# A nanobody interface with a putative gamma-glutamylcyclotransferase

The starting design was a 115-residue nanobody set against helices and loops of its target, a putative gamma-glutamylcyclotransferase from Chlorellaceae. All structures and binding effects described here were computed, not measured.

Target sequence: MVVLPSRSGIDLGSERLRHRFTIGWALMTDIFVYGTLQYPEVLRALIGRVPDLTPATLTGYRRYCVSQQVFPAIIPGEADDSVKGYTLYGLNAHEVKVMDEFESEEYVKTAGAVLNAETGRPESVLYYVWHPSLESQLERRSWSPEAFREQHLQAYTKMCIEFAAELRSRAQW

Starting nanobody: EVQLVESGGGLVQTGDSLRLSCAASGSVSGIYMMAWFRQAPGKQRELVARVFLSSLTSYADFAKVRFTISRDTAKQTVYLQMSSLRPEDTAVYYCAVANLDDSYWGQGTQVTVSS

Here is the predicted structure of the unmutated complex.
């Protein structure tokens, strides 16, 4: 008789968190994205597909512009602060590796929960938080998804295509 | 418009090290790639190394062991540390950057490695 890991446990539904702990599901990851990774064009350029996605809210964080960049970052904020974005479902290990390489060492991959905007339920996810040692590179102004889409998305997508091609040219990609 | 200022080239002996620097100024918002290229006499310009964003580096095969590219994002400066230099490394070395609008090239700096 195998005891599943630490569920509190009377929920018999097919929640994604339970599926992540089965052997087959240990290879799948849900990631909350709040910046340039929320756009289908960028996802298609980087990982070759658009995962299932749902609007979500991450509480306790604020999203800022990064100095001299067109992309944003989040850092911890007050408890009533929040960031709107999307949860991407069911990424495989290779896709996560591509996203980790794209976000680099300036972001710290962090576990937490977001509120699913369609169901109202919390969901366990990973997300990328700006490294605390780099806070001086943030501008204290909010990043606008609409402005990015209108002014930068096409050129940014071209850069992502170049990034993905460069990554594939490495021996083990 | 991005302006590029290169420095660090010169005449050195086989086995020496050099560090090239390239500082970007002007419209530096959105720079996503900084790179070094070189052109030896009679040859085509070739990539030496590049960095995408702040972290993804790639190197030509001849550079992988002996050269290191790095970027200081706060200063928008890219460096090429060259070690164990050989006569075949003699070339004009060019800094290149790309922002979302365009690509920009420096004027080049001569590196000459004597026997």
């Amino acid at each position: 008789m195998v005891v599943l890991p630490s569920r509190s446990g009377i929920d018999l539904g097919s929640e994604r968190l339970r599926h992540r702990f089965t052997i087959g599901w240990a290879l799948m990851t849900d990631i909350f994205v709040y910046g340039t990774l929320q756009y289908p064009e960028v996802l298609r350029a980087l990982i070759g597909r658009v995962p299932d996605l749902t609007p979500a809210t991450l509480t306790g964080y604020r999203r800022y512009c990064v100095s001299q960049q067109v992309f944003p970052a989040i850092i911890p904020g007050e408890a009533d602060d929040s960031v709107k974005g999307y949860t991407l479902y069911g990424l495989n290990a290779h896709e996560v590796k591509v996203m980790d390489e794209f976000e680099s060492e300036e972001y710290v991959k962090t576990a937490g929960a977001v509120l699913n905007a369609e169901t109202g339920r919390p969901e366990s996810v990973l997300y990328y938080v700006w490294h605390p040692s780099l806070e001086s590179q943030l501008e204290r102004r909010s990043w606008s998804p609409e402005a990015f889409r209108e002014q930068h998305l096409q050129a940014y997508t071209k850069m992502c295509i170049e990034f993905a091609a460069e990554l594939r040219s490495r021996a083990q990609w | 418009e991005v302006q590029l200022v290169e420095s660090g080239g010169g005449l050195v002996q086989t086995g020496d090290s050099l560090r090239l620097s390239c500082a970007a100024s002007g419209s530096v918002s959105g720079i996503y790639m900084m790179a070094w290229f070189r052109q030896a006499p009679g040859k085509q310009r070739e990539l030496v190394a590049r960095v995408f964003l702040s972290s993804l580096t790639s190197y030509a095969d001849f550079a992988k062991v002996r050269f290191t590219i790095s970027r200081d994002t706060a200063k928008q400066t890219v460096y090429l540390q060259m070690s164990s230099l050989r006569p075949e490394d003699t070339a004009v070395y060019y800094c290149a950057v790309a922002n979302l609008d365009d690509s920009y090239w420096g004027q080049g700096t001569q590196v000459t490695v004597s026997s």

Residues are numbered sequentially along each chain, not by an antibody scheme. Of the nanobody's binding loops, CDR1 ran past target Q68 and placed Y32 against target M159 and E162. CDR2 laid F52, L53 and L56 across a helical surface that included target F102, M159 and F163, with serines hydrogen-bonding to polar residues around it. From CDR3, L100 reached target V70, H152, A155 and Y156. Each trial was made from, and compared with, the best design so far, called the incumbent.

## The CDR2 serines

Trial 1 changed S to M at position 54, and predicted binding was improved. The serine had hydrogen-bonded to target E106, whereas methionine lay against target F71, E106 and W130, and binder S55 took up a hydrogen bond to E106. A longer, flexible side chain probably helped by reaching aromatic surface that serine could not. This design became the incumbent.

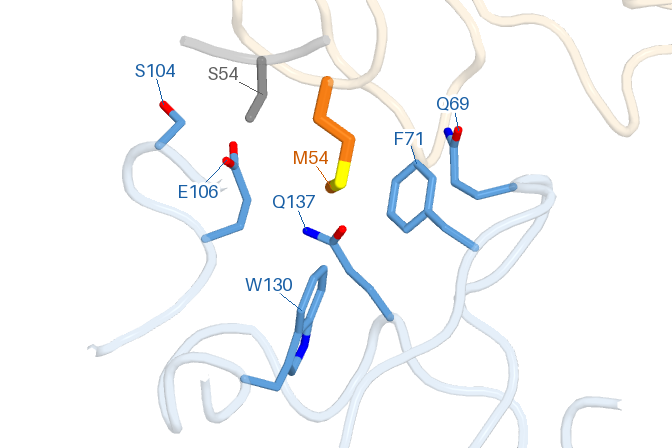
S to M at position 54 is shown near target F71, E106 and W130, with the old side chain gray, the new one orange and target residues blue. Each close-up shows one of several predicted models, with close polar atoms joined by dashes; a bond that most other predictions lack is treated as absent in the text.

In trial 2, S to G at position 55 was predicted to be severely damaging. S55 had formed hydrogen bonds to target S104 and E106, and the variant could not be placed reliably on the target. Glycine removes the hydroxyl and loosens the backbone, either of which may have mattered. S55 stayed.

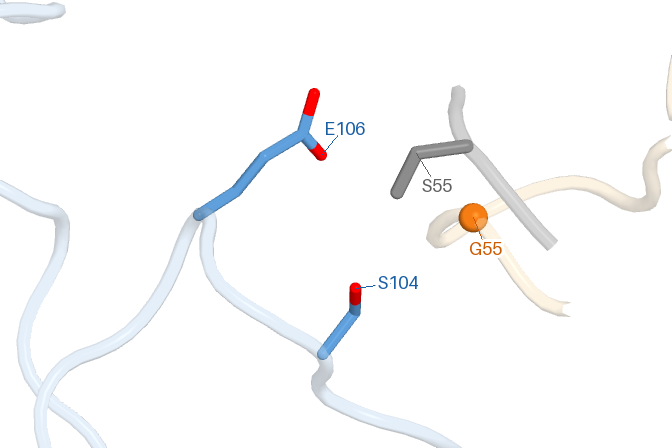
S to G at position 55, with target S104 and E106.

Trial 3 replaced S with E at position 58, and predicted binding was greatly reduced. The serine had rested against target E166. No dependable bound model emerged, but a larger, negatively charged side chain would plausibly crowd and repel that glutamate. The mutation was dropped.

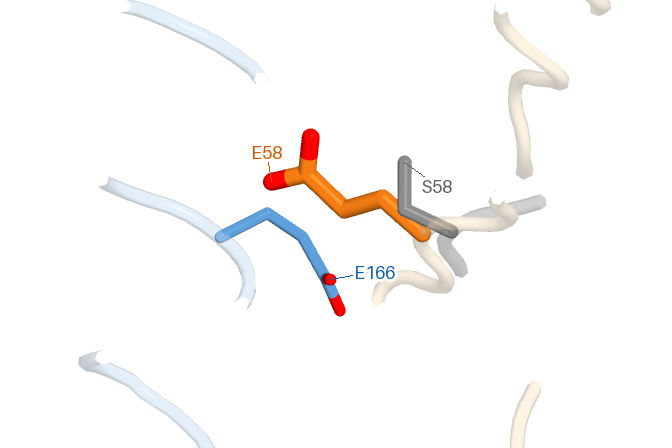
S to E at position 58, with target E166.

## CDR1 and the helical face

Trial 4, S to L at position 29 in CDR1, was predicted to be advantageous. In the incumbent, serine only grazed target Q68, but leucine extended along Q68, Q69 and V70, probably covering more nonpolar surface on that loop. Binder F52 and L53 also gained contact with target F163, although S55 lost its hydrogen bond to target E106. L29 joined M54 in the incumbent.

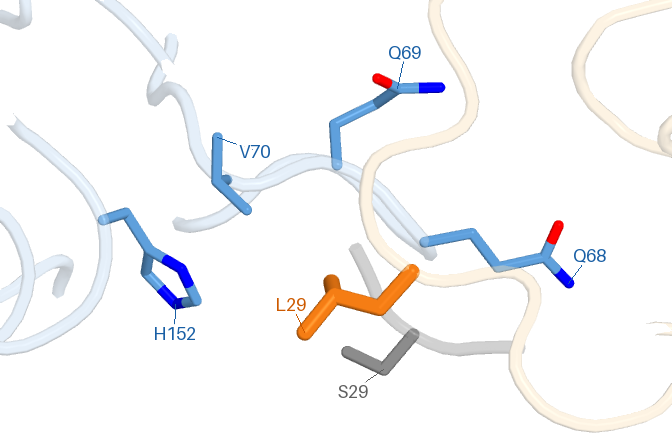
S to L at position 29, with target Q68, Q69, V70 and H152.

Trial 5 combined F to M at position 52 with L to I at position 56, a pair predicted to be strongly deleterious. In CDR2, F52 had covered target M159, E162 and F163, while L56 met target F163, E166, L167 and R170. The variant had no trustworthy placement. Losing the ring or moving the branch closer to the backbone could have spoiled the fit, but the effects could not be separated. Neither mutation was kept.

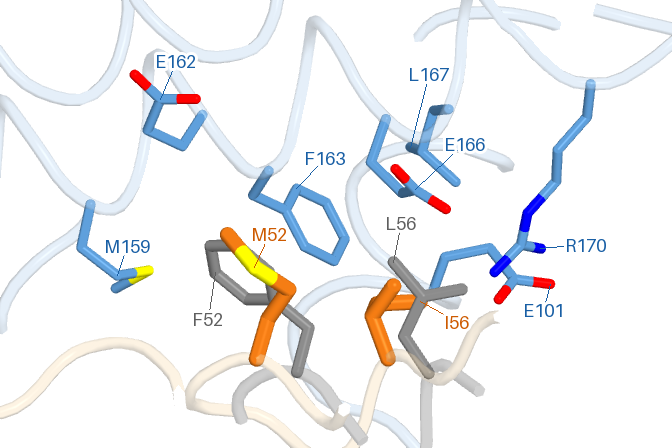
F to M at position 52 and L to I at position 56, with target M159, E162, F163, E166, L167 and R170.

Predicted binding was sharply reduced in trial 6, which changed Y to P at position 32. This CDR1 tyrosine had leaned on target M159 and hydrogen-bonded to E162. Proline lacks both the aromatic ring and the hydroxyl, and it constrains the backbone, which may explain why no convincing complex was obtained. Y32 remained.

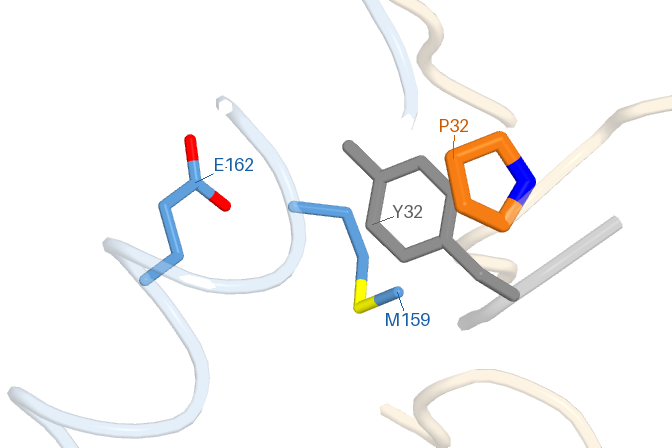
Y to P at position 32, with target M159 and E162.

## Around target V70

Trial 7 changed L to W at position 29 and was predicted to be deleterious. Tryptophan kept contact with target Q68 and V70 but exchanged Q69 for H152, while binder F52, L53 and L56 each lost some packing on the helical face. Since leucine had outperformed serine, the site seemed to suit moderate bulk, with the larger ring perhaps shifting the nanobody. The incumbent kept L29.

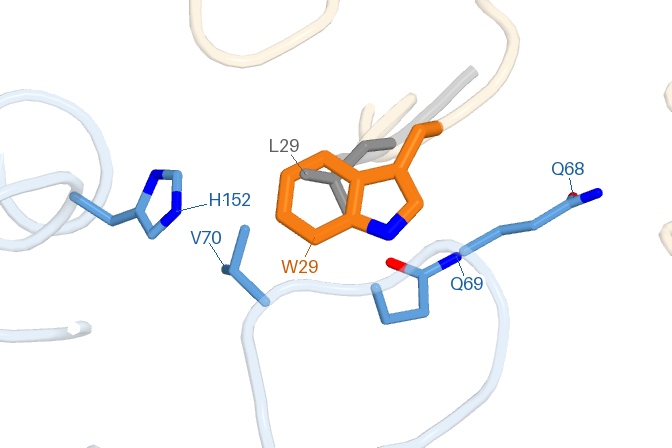
L to W at position 29, with target Q68, Q69, V70 and H152.

With L to V at position 100 in trial 8, predicted binding was reduced. The CDR3 leucine had spanned target V70, A155 and Y156, but valine reached only A155. A salt bridge from binder R50 to target E166 also disappeared. Valine was probably too short to bridge loop and helix, and it was not adopted.

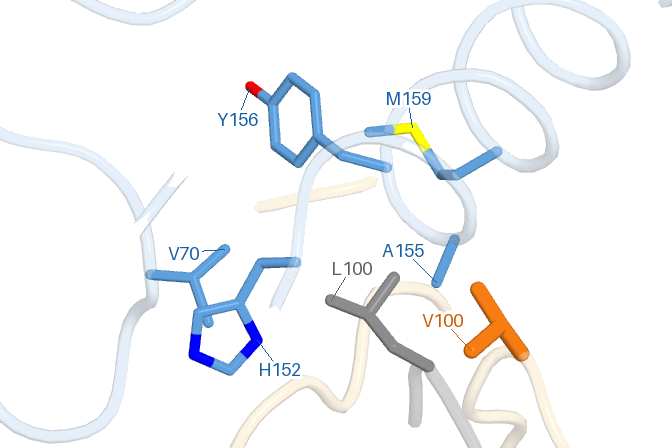
L to V at position 100, with target V70, A155 and Y156.

## CDR2 and CDR3 against the helices

Trial 9, L to F at position 53, was predicted to be damaging. Phenylalanine retained leucine's contacts with target F102, M159 and F163 and added F71. However, binder M54 lost F71, and binder F52 lost target M159 and E162. The rigid ring may have made room for itself at its neighbors' expense. The incumbent stood.

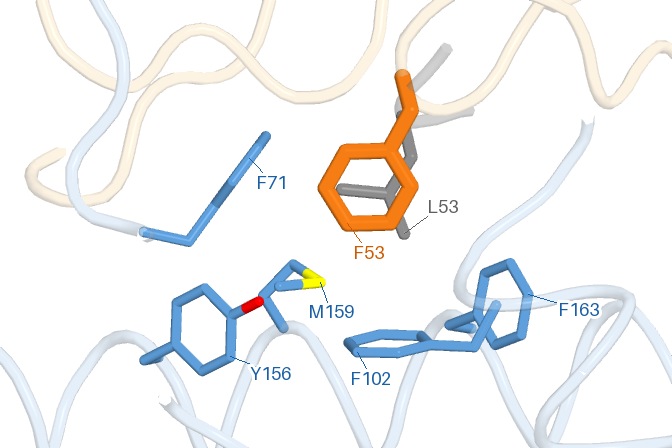
L to F at position 53, with target F71, F102, M159 and F163.

Trial 10 paired F to W at position 52 with T to A at position 57, leaving predicted binding essentially unchanged. Tryptophan stayed on target E162 and F163, gave up M159 and hydrogen-bonded to E166. Position 57 lost its backbone hydrogen bond to target R170. Gains and losses may have cancelled, or both mutations may have mattered little. The pair was not carried forward.

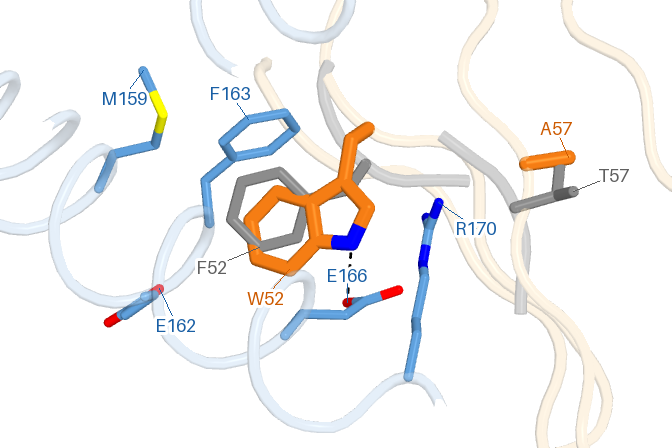
F to W at position 52 and T to A at position 57, with target M159, E162, F163, E166 and R170.

In trial 11, L to I at position 100 was predicted to be deleterious. Isoleucine touched target H152 and A155 but no longer V70 or Y156. Because it has the same volume as leucine, shape was the likelier cause: like valine, it branches next to the backbone. Leucine was retained.

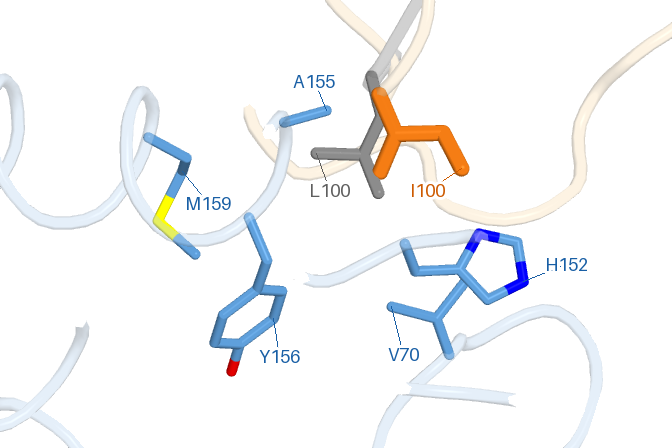
L to I at position 100, with target V70, H152, A155 and Y156.

Trial 12 changed F to Y at position 52 and L to E at position 56, and predicted binding was greatly reduced. The variant's bound arrangement was too uncertain to interpret. Glutamate would put a negative charge where leucine had met nonpolar target F163 and L167 and acidic E166, while tyrosine would add a hydroxyl near target M159 and E162. Either could have contributed, and both were discarded.

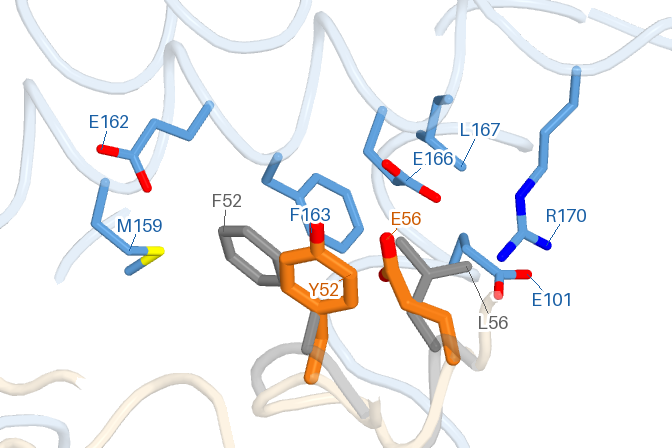
F to Y at position 52 and L to E at position 56, laid onto the earlier design's pose, with target M159, E162, F163, E166 and L167.

Trial 13 combined L to R at position 53 with T to I at position 57, and the pair was predicted to be beneficial. Arginine preserved the contacts with target F102, M159 and F163, added F71, and hydrogen-bonded to the backbone of F102. I57 kept the backbone hydrogen bond to target R170, and binder S58 gained a hydrogen bond to that residue. Arginine's flexible stem and polar tip may have suited the site better than phenylalanine's ring, but neither mutation was tested alone. Both entered the incumbent.

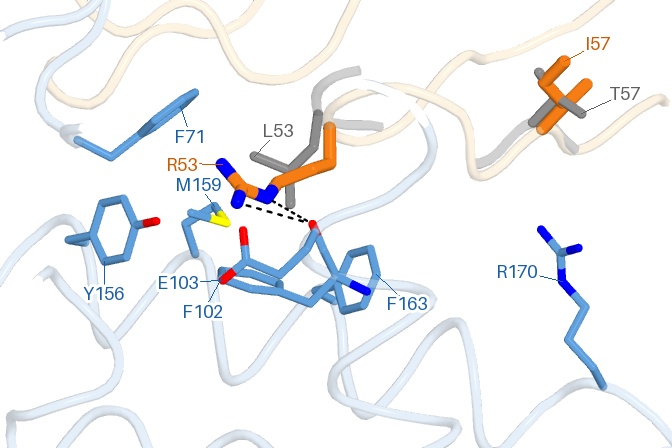
L to R at position 53 and T to I at position 57, with target F71, F102, M159, F163 and R170.

Trial 14 applied L to I at position 100 to this new incumbent, and predicted binding was again reduced. Isoleucine once more traded target V70 and Y156 for H152. Binder R53 gained a salt bridge to target E103 but lost contact with F163. The preference for leucine thus held in both backgrounds, and L100 stayed.

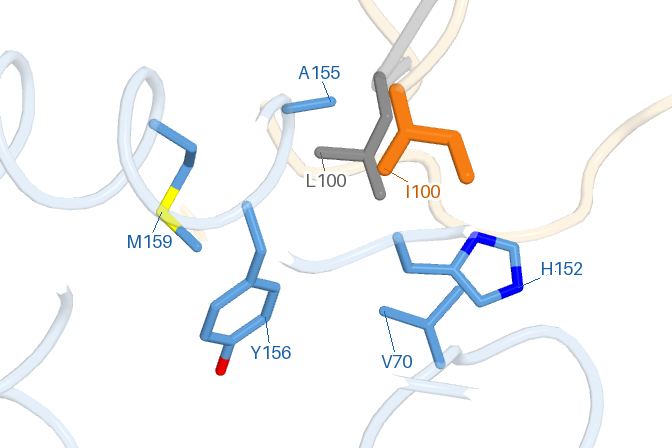
L to I at position 100, with target V70, H152, A155 and Y156.

## CDR1 beside target Q69

Trial 15 changed I to F at position 31, a mutation predicted to be highly damaging. Isoleucine had only brushed target Q69, and the variant gave no reliable complex, so the contacts did not explain the result. The larger ring may have disturbed the loop's own packing. I31 was kept.

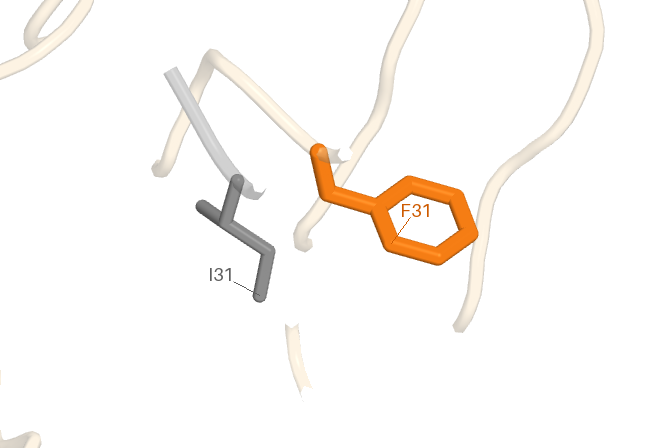
I to F at position 31, with no target residue close enough to be drawn.

## What the target wants from a binder

The best design came from trial 13 and carried S to L at position 29, L to R at position 53, S to M at position 54 and T to I at position 57. Its predicted binding was greatly improved over the start, although confidence in the modelled interface was moderate.

Final nanobody: EVQLVESGGGLVQTGDSLRLSCAASGSVLGIYMMAWFRQAPGKQRELVARVFRMSLISYADFAKVRFTISRDTAKQTVYLQMSSLRPEDTAVYYCAVANLDDSYWGQGTQVTVSS

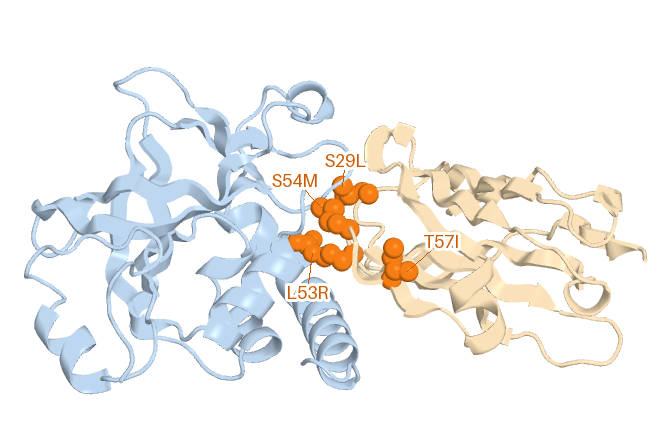
The whole final complex, with the target pale blue, the binder pale orange and side chains that differ from the start as orange spheres.

The predictions favored a CDR2 that covered target F71, F102, M159 and F163. This meant an aromatic residue at position 52, flexible methionine at 54 and leucine at 56, with R53 and I57 supported only as a pair. Small hydrogen-bonding serines at 55 and 58 suited the polar border at target S104, E166 and R170. Outside CDR2, they favored leucines at 29 and 100 against target V70, and tyrosine at 32 against target M159 and E162.

They disfavored tryptophan at 29, phenylalanine at 31 or 53, proline at 32, glycine at 55, glutamate at 58, valine or isoleucine at 100, and both joint replacements of F52 and L56. Added bulk tended to help predicted binding when it reached new target surface while preserving the packing of its neighbors.